# A nanobody against a cyclic nucleotide-binding domain

A cysteine, set among leucines on the target's β-strands, marks the site examined here. The target is a cyclic nucleotide-binding domain-containing protein from Syntrophobacteraceae, possibly just one domain of it, and the binder is a nanobody. Nothing here has been measured: all structures and effects on binding are computed.

Target sequence: MIHSEELRQSPFLADFTESDIAHLAQIALPTRWRPGEAIFSARSPAKYLYILKSGSILLCFPNGRSFVVREPGQLLGWSSLVSPFHYTATGLCLTESTLFQFPNSELYKLFQMDAGLGQRVMQKIAAIMQERKPYRTREIRA

Starting nanobody: DVQLVESGGGLVQPGGSLRLSCAASESISRSLYMAWYRQGPGEQRELVAVILRNGITYYADSVKGRFTISRDNAKNMVYLLMSNLRPEDTAVYYCNRDGKPPWGQGTQVTVSS

In silico complex, binder last:
């Protein structure tokens, strides 16, 4: 678990209540990754959601598209909560990076206890899915 | 499984240059990325350079400006051109596809006067 203050700067959570943030902070695990480590791999089972604390993560999509996530508070690995529950990209650490890791099993338990929080989280994921859709659906031409 | 064979290492004086090659047993044109890593004595493997499918590159700060990664998809080859070599560049160098096993045997680079 982590302190609630560490999650407040995330734009993903900007309109969440203090109670929502506190419950999420209780299940979050801090993780550290070295440059060159893959946090998750494309097409692998997605068991974890992540929020970036610091560092730079290159997202590589099988269609050849990529982008770098470097803003603290950005969400990674939304596939852990959406069918078919497989990552759509590989997340490669370009620099030493720290991320908050949320096991999807613990998130499901929390959502069963608080359906309103679950709805808010899923609405945010839907928005991210829509924003990143071009990176998943369009093949880079040689 | 893809097999990766690194070559081109050797003994070189500080300030020298080497060109490492990586031969892949399968097409690399659709890989997410190709990368070079290195592992010094008693150290963990560290990232050196990355080349994406679209040709964009990233480098570790310690080698930026001195090393160049490139790829030849037609020959299934990845290269690392190393210039202005320093003793701290001494390591076994590995190429890799997508950050996943398998790893090759690597090629030894030794920078010593």
């Amino acid at each position: 678990m982590i302190h609630s203050e560490e999650l407040r700067q995330s734009p993903f959570l900007a309109d969440f209540t203090e109670s929502d943030i506190a419950h999420l902070a209780q299940i979050a695990l801090p993780t550290r990754w070295r440059p060159g480590e893959a946090i998750f791999s494309a097409r692998s089972p997605a068991k974890y959601l992540y929020i970036l604390k610091s560092g730079s993560i290159l997202l590589c999509f099988p269609n050849g598209r990529s982008f770098v996530v470097r803003e603290p508070g950005q969400l990674l690995g939304w596939s852990s909560l959406v069918s078919p529950f497989h990552y759509t990209a590989t997340g490669l650490c370009l620099t030493e990076s720290t991320l908050f890791q949320f096991p999807n099993s613990e998130l499901y338990k929390l959502f069963q206890m608080d359906a309103g929080l679950g709805q808010r989280v899923m609405q945010k994921i839907a928005a991210i899915m829509q924003e990143r859709k071009p990176y998943r659906t369009r093949e880079i031409r040689a | 499984d893809v097999q990766l064979v690194e070559s081109g290492g050797g003994l070189v004086q500080p300030g020298g240059s080497l060109r490492l090659s990586c031969a892949a047993s399968e097409s690399i044109s659709r890989s997410l990325y190709m990368a070079w890593y290195r592992q010094g004595p008693g150290e963990q493997r560290e990232l050196v350079a990355v080349i994406l499918r679209n040709g964009i590159t990233y480098y570790a700060d310690s080698v930026k400006g001195r090393f160049t990664i490139s790829r030849d998809n037609a020959k299934n080859m990845v290269y690392l051109l190393m210039s202005n070599l320093r003793p701290e560049d001494t390591a076994v160098y590995y190429c890799n596809r997508d950050g996943k096993p398998p790893w090759g045997q690597g090629t030894q680079v030794t920078v010593s006067s």

Numbering runs sequentially along each chain and follows no antibody scheme. The nanobody's CDR1 loop starts out over the target's Cys60, with CDR2 beside it, while framework residues meet the target's loop from Arg34 to Gly36. Each trial edits the running best, initially the starting design.

## The loop at Pro62 and Gly64

The first trial changes the binder's arginine 30 to tyrosine and arginine 53 to lysine. Arg30 has no lasting contact, while Arg53 hydrogen-bonds to the backbone of the target's Pro62 and rests against Gly64. The variant's predicted interaction loses much strength against the running best, and neither edit is kept. No reliable binding arrangement emerges. Lysine preserves the charge but not arginine's flat, hydrogen-bonding tip, though either edit could be responsible.

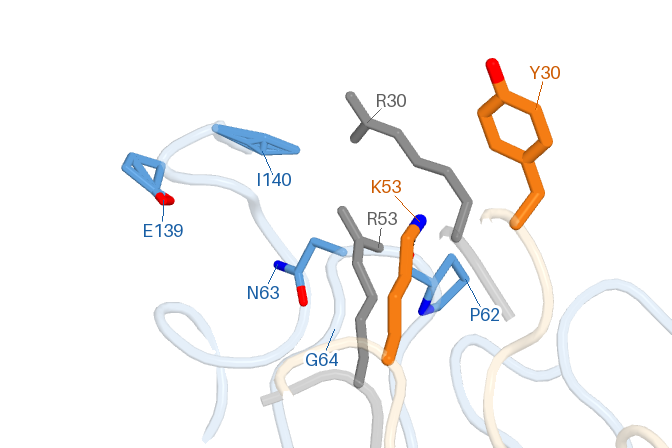
Arginine 30 to tyrosine and arginine 53 to lysine near the target's Pro62, Gly64 and Glu139, with old side chains gray, new ones orange and target residues blue. Each close-up shows one of several predicted models, with close polar atoms joined by dashes; the description keeps to bonds found in a majority of the models.

The second trial changes leucine 32 to tyrosine and arginine 53 to glycine. Leu32 lies against the target's Cys60, Phe61 and Pro62, the last also being Arg53's partner. Next to the running best, this variant is predicted to bind far worse, and it is dropped. Its position on the target is again uncertain. Tyrosine may crowd the site, and glycine has no side chain to offer Pro62, but the effects cannot be separated.

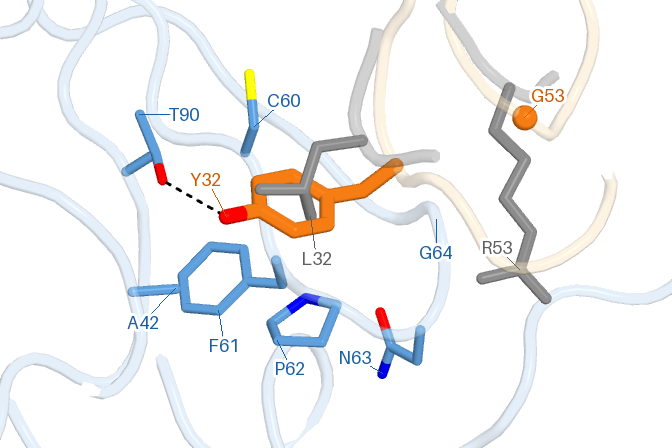
Leucine 32 to tyrosine and arginine 53 to glycine, with the target's Cys60, Phe61, Pro62 and Gly64.

## The surface around Cys60

The third trial changes tyrosine 33 to phenylalanine, at a ring that sits against the target's Cys60 and Leu92. Put simply, the edit is predicted to make this binder stick more tightly, and it enters the running best. Phe33 keeps the same partners. Only the hydroxyl is gone, which suggests that a polar group sits poorly on this nonpolar patch, where it may give up water without gaining a hydrogen bond.

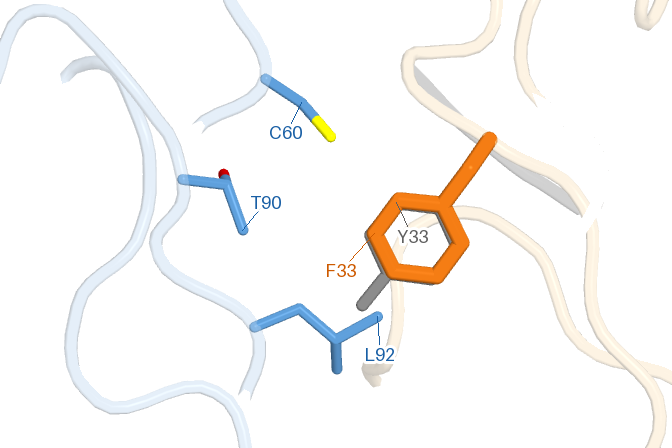
Tyrosine 33 to phenylalanine beside the target's Cys60, Thr90 and Leu92.

The fourth trial changes leucine 52 to methionine, where the old side chain touches the target's Leu58. Should this edit be made, recognition is expected to continue about unaltered, so the running best stays. Met52 reaches the target's Cys60 and Ser66 instead. The binder's Leu47 picks up the target's Leu94 and its Tyr58 hydrogen-bonds to Ser66, but its Arg45 loses a backbone hydrogen bond to Arg34. These gains and losses may cancel.

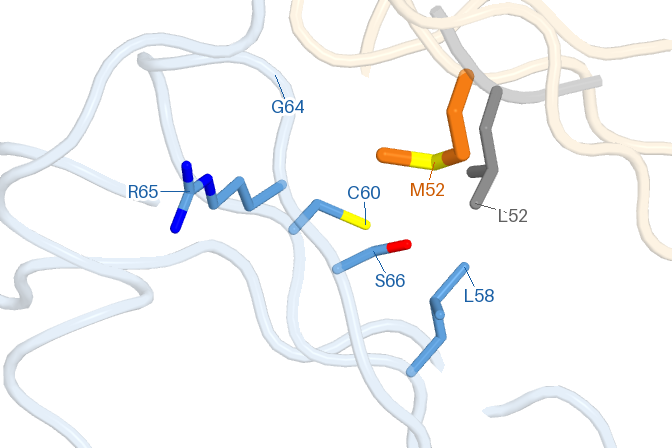
Leucine 52 to methionine among the target's Leu58, Cys60 and Ser66.

The fifth trial combines leucine 52 to methionine with asparagine 54 to glycine. Leu52 meets the target's Leu58, and Asn54 has no persistent partner. The modelled interaction gains strength over the running best, and both edits are carried forward. Met52 again finds the target's Cys60 and Ser66, Gly54 grazes Gly64 and Ile140, and the binder's Arg53 now leans on Asn63. Since methionine alone is neutral, the gain points to replacing Asn54, at least alongside Met52. A smaller residue may let CDR2 settle more comfortably.

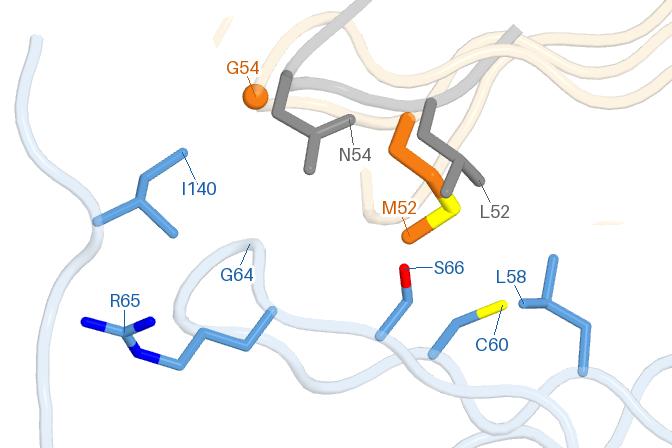
Leucine 52 to methionine and asparagine 54 to glycine, with the target's Cys60, Gly64, Ser66 and Ile140.

The sixth trial changes phenylalanine 33 to glutamine, replacing the ring that covers the target's Cys60 and Leu92. Next to the running best, the variant is computed to bind far worse, and Phe33 stays. No dependable complex is found. A flexible, polar amide is probably a poor substitute for a flat hydrocarbon surface here.

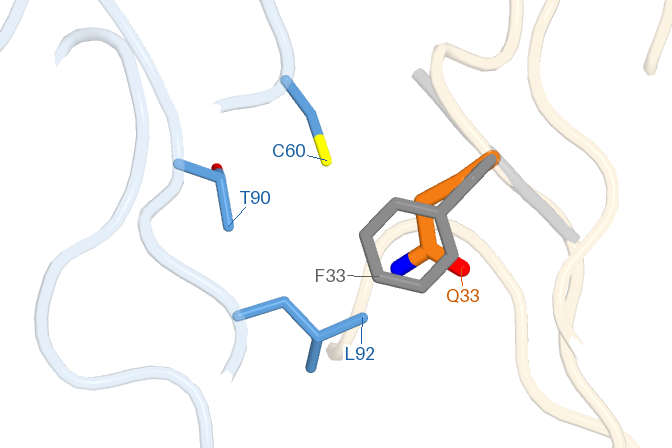
Phenylalanine 33 to glutamine, laid onto the earlier design's pose, with the target's Cys60 and Leu92.

## CDR2 from Gly64 to Leu94

The seventh trial changes glycine 54 to alanine, at a position that only brushes the target's Gly64 and Ile140. The binder is predicted to stick about as tightly as before, and Gly54 is retained. Ala54 still skims Gly64, while a salt bridge that the binder's Arg53 makes with the target's Glu139 in the running best disappears. Small size seems to matter more here than glycine's special flexibility, and the salt bridge appears dispensable.

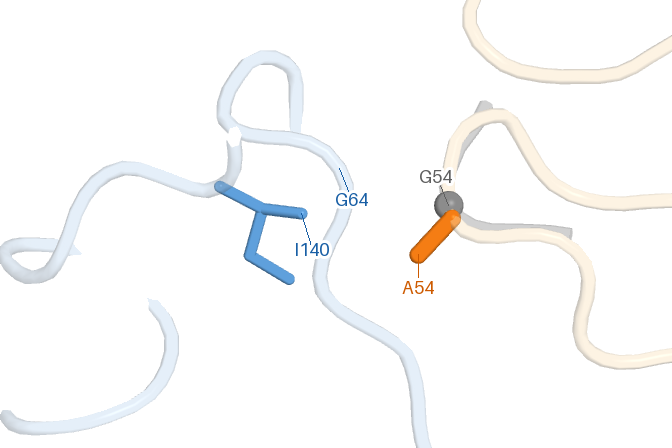
Glycine 54 to alanine near the target's Gly64 and Ile140.

The eighth trial changes the binder's tyrosine 58 to leucine. The tyrosine spans the target's Leu58, Val68 and Leu94 and hydrogen-bonds to Ser66. With this edit, predicted recognition deteriorates sharply, so the tyrosine stays. The new leucine reaches only Leu94. The binder's Met52 shifts from Cys60 and Ser66 toward the target's Leu58, and its Leu47 loses Leu94. The shorter side chain apparently cannot cover the patch or hold its neighbours in place.

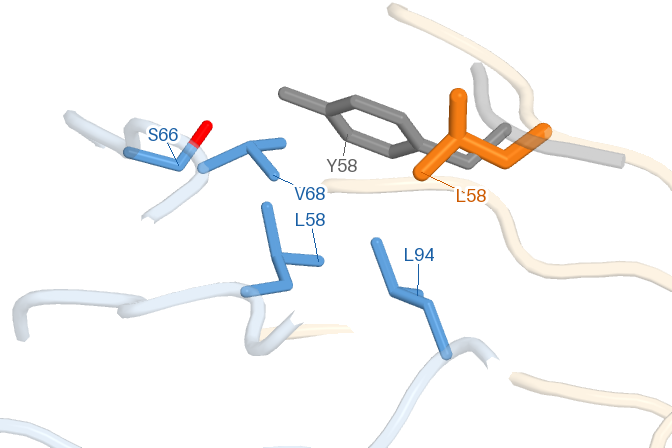
The binder's tyrosine 58 to leucine, facing the target's Leu58, Ser66, Val68 and Leu94.

The ninth trial changes arginine 53 to isoleucine. In the running best, Arg53 lies along the target's Asn63 and Gly64, hydrogen-bonds to the Asn63 backbone and pairs with Glu139. The computed interaction loses a great deal of strength, and the edit is discarded. Ile53 keeps only Gly64, although the binder's Val50 gains the target's Leu92. Because the seventh trial loses the salt bridge at no clear cost, arginine's reach and its hydrogen bond to the loop backbone are the likelier assets.

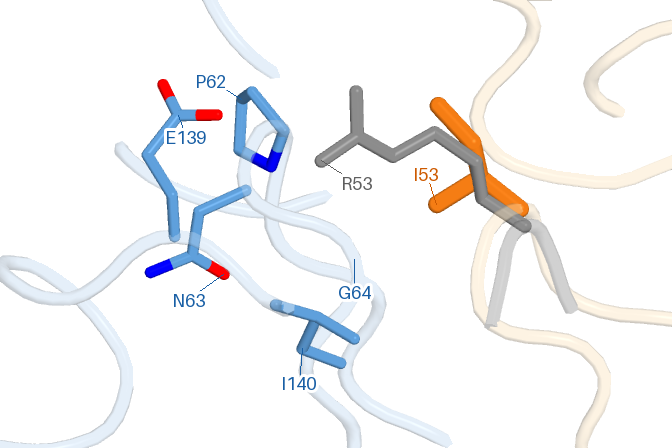
Arginine 53 to isoleucine beside the target's Asn63, Gly64 and Glu139.

## The nonpolar face of the strands

The tenth trial changes phenylalanine 33 to leucine, again at the contact with the target's Cys60 and Leu92. Next to the running best, the variant is expected to bind far worse, and it is set aside. It cannot be placed on the target with confidence. Leucine is nonpolar too, so this patch seems to need the breadth and flatness of a ring as well.

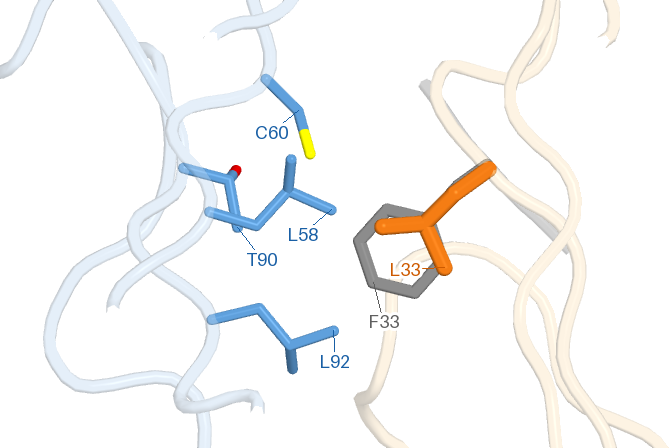
Phenylalanine 33 to leucine, with the target's Leu58, Cys60 and Leu92.

The eleventh trial changes the binder's tyrosine 58 to arginine, replacing the contacts with the target's Leu58, Val68 and Leu94 and the hydrogen bond to Ser66. In the prediction, the binder sticks less tightly, and the edit is not kept. Arg58 holds the target's Leu58 and Val68 but misses Leu94 and Ser66, and the binder's Arg53 slips off Asn63. The loss is milder than with leucine, perhaps because arginine's long chain covers more of the ring's ground.

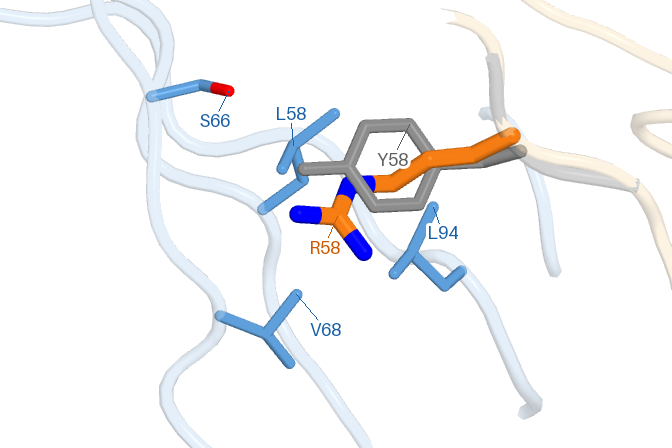
The binder's tyrosine 58 to arginine, with the target's Leu58, Ser66, Val68 and Leu94.

The twelfth trial changes leucine 32 to isoleucine, where the old residue now rests on the target's Cys60 and Pro62. Should this edit be made, recognition is predicted to improve, and Ile32 joins the running best. Its partners are unchanged, but the binder's Met52 gains the target's Gly64 and its Tyr58 settles against Ser66. Branching nearer the backbone may seat the loops more snugly, though the contacts at position 32 do not explain the gain.

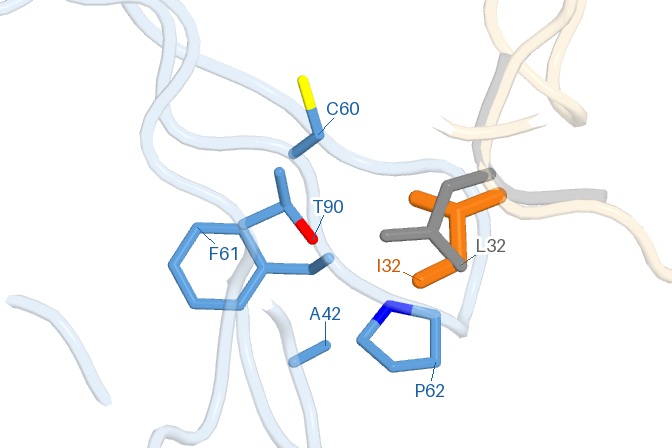
Leucine 32 to isoleucine beside the target's Cys60, Phe61 and Pro62.

## The CDR3 rim

The thirteenth trial changes aspartate 98 to arginine, at a residue in only glancing contact with the target's Thr90. The modelled interaction roughly keeps the strength of the running best, which retains Asp98. Arg98 just brushes the target's Ala38. The binder's Gly99 forms a backbone hydrogen bond with Ala38 and its Val50 gains Leu92, while its Tyr58 rests less closely on Ser66. Tolerance of a reversed charge suggests that this side chain is peripheral.

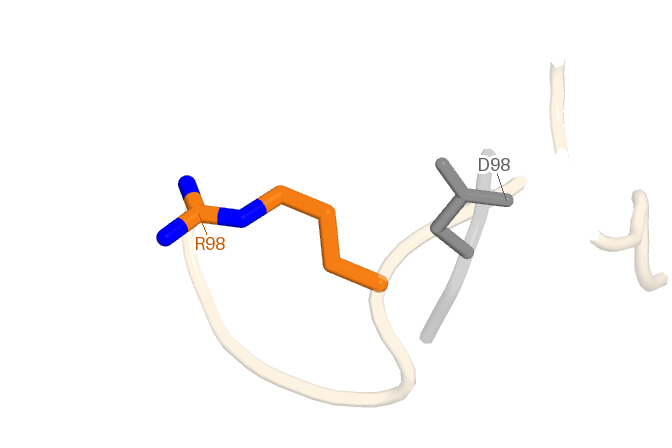
Aspartate 98 to arginine, with no target residue close enough to be drawn.

## CDR1 and CDR2 on either side of Cys60

The fourteenth trial changes isoleucine 32 to proline and phenylalanine 33 to leucine. Both old residues touch the target's Cys60, with Ile32 also meeting Pro62 and Phe33 meeting Leu92. Next to the running best, predicted binding is far worse, and both edits are dropped. No trustworthy arrangement results. Leu33 is already damaging alone in the tenth trial, so any cost of proline remains unknown.

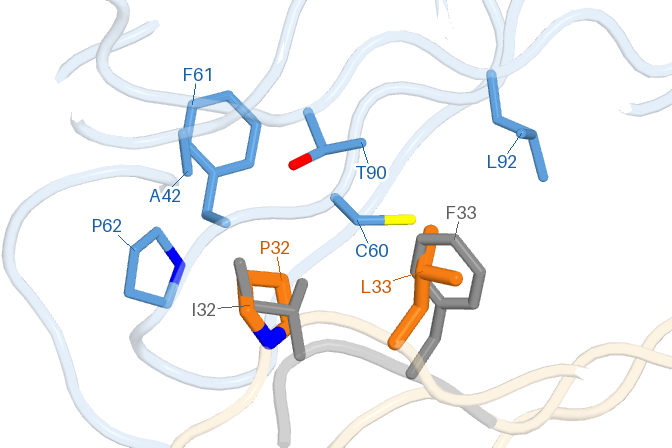
Isoleucine 32 to proline and phenylalanine 33 to leucine, with the target's Cys60, Pro62 and Leu92.

The fifteenth trial changes valine 50 to tryptophan and methionine 52 to threonine. Val50 lightly touches the target's Leu58 and Leu92, while Met52 lies across Cys60, Gly64 and Ser66. Put simply, the pair is expected to make this binder stick far less tightly, and neither is adopted. The complex is left poorly defined. Tryptophan may be too bulky, threonine too short, or both.

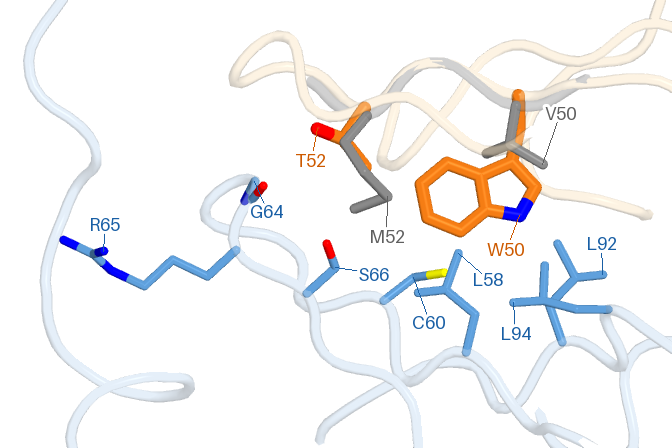
Valine 50 to tryptophan and methionine 52 to threonine, laid onto the earlier design's pose, with the target's Leu58, Cys60, Ser66 and Leu92.

The sixteenth trial changes methionine 52 to asparagine and isoleucine 56 to leucine. Met52 covers the target's Cys60, Gly64 and Ser66, and Ile56 skirts Ser66. With these edits, computed recognition deteriorates greatly, and the running best stands. Asn52 hydrogen-bonds to Ser66 but leaves Cys60, while Leu56 remains marginal. The binder's Gly54 gains a backbone hydrogen bond to the target's Gly64, and its Leu47 loses one to Pro35. The new polar contacts probably cannot repay the lost nonpolar cover, although Leu56 may share the blame.

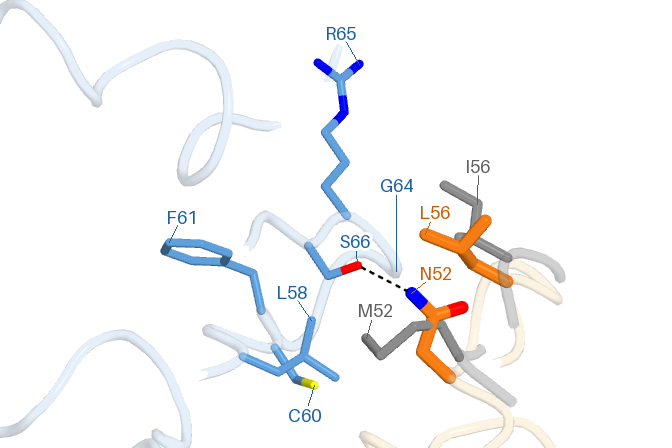
Methionine 52 to asparagine and isoleucine 56 to leucine, with the target's Cys60, Gly64 and Ser66.

The seventeenth trial changes phenylalanine 33 to tyrosine, at the ring over the target's Cys60 and Leu92. The predicted interaction loses strength against the running best, so Phe33 remains. Tyr33 has the same partners, and the binder's Val50 gains Leu92, but its Leu47 loses the backbone hydrogen bond to the target's Pro35. This mirrors the third trial and supports the inference that the hydroxyl is a liability.

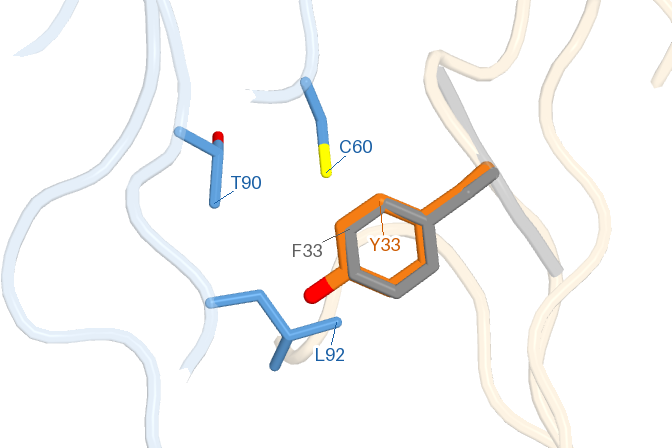
Phenylalanine 33 to tyrosine beside the target's Cys60, Thr90 and Leu92.

## The interface as a whole

The best design overall comes from the twelfth trial and carries leucine 32 to isoleucine, tyrosine 33 to phenylalanine, leucine 52 to methionine and asparagine 54 to glycine. It is predicted to bind far better than the starting design, with a confidently modelled interface.

Final nanobody: DVQLVESGGGLVQPGGSLRLSCAASESISRSIFMAWYRQGPGEQRELVAVIMRGGITYYADSVKGRFTISRDNAKNMVYLLMSNLRPEDTAVYYCNRDGKPPWGQGTQVTVSS

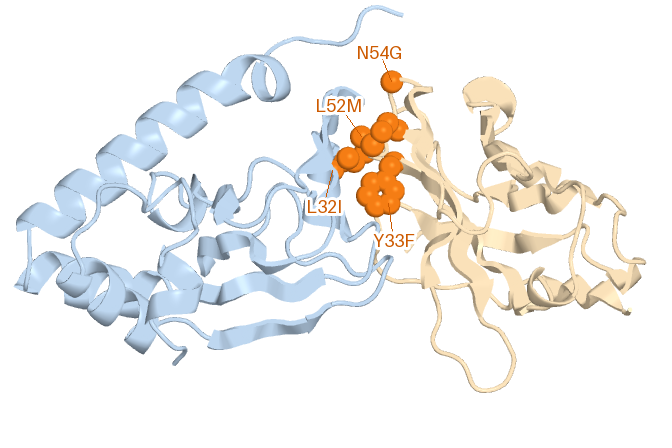
The whole final complex, with the target pale blue, the binder pale orange and the side chains that differ from the start as orange spheres.

The predictions favor nonpolar cover over the target's Cys60 from binder positions 32, 33 and 52. Isoleucine is preferred to leucine at 32, and phenylalanine is the best residue tried at 33. Methionine or leucine serves at 52, with methionine present in the improved CDR2 alongside a small residue at 54. Around this core, they favor the binder's Tyr58 across the target's Leu58, Val68, Leu94 and Ser66, and its Arg53 against the backbone of the Pro62 to Gly64 loop. The binder's framework residues Tyr37, Gln44, Arg45 and Leu47 hold the target's Arg34 to Gly36 loop, though none is tested by an edit.

The predictions disfavor adding a hydroxyl or losing the ring at binder position 33, leucine or arginine at 58, and isoleucine at 53. Short polar residues at 52 and bulky ones at 32 or 50 also call for caution, although that evidence comes only from paired edits.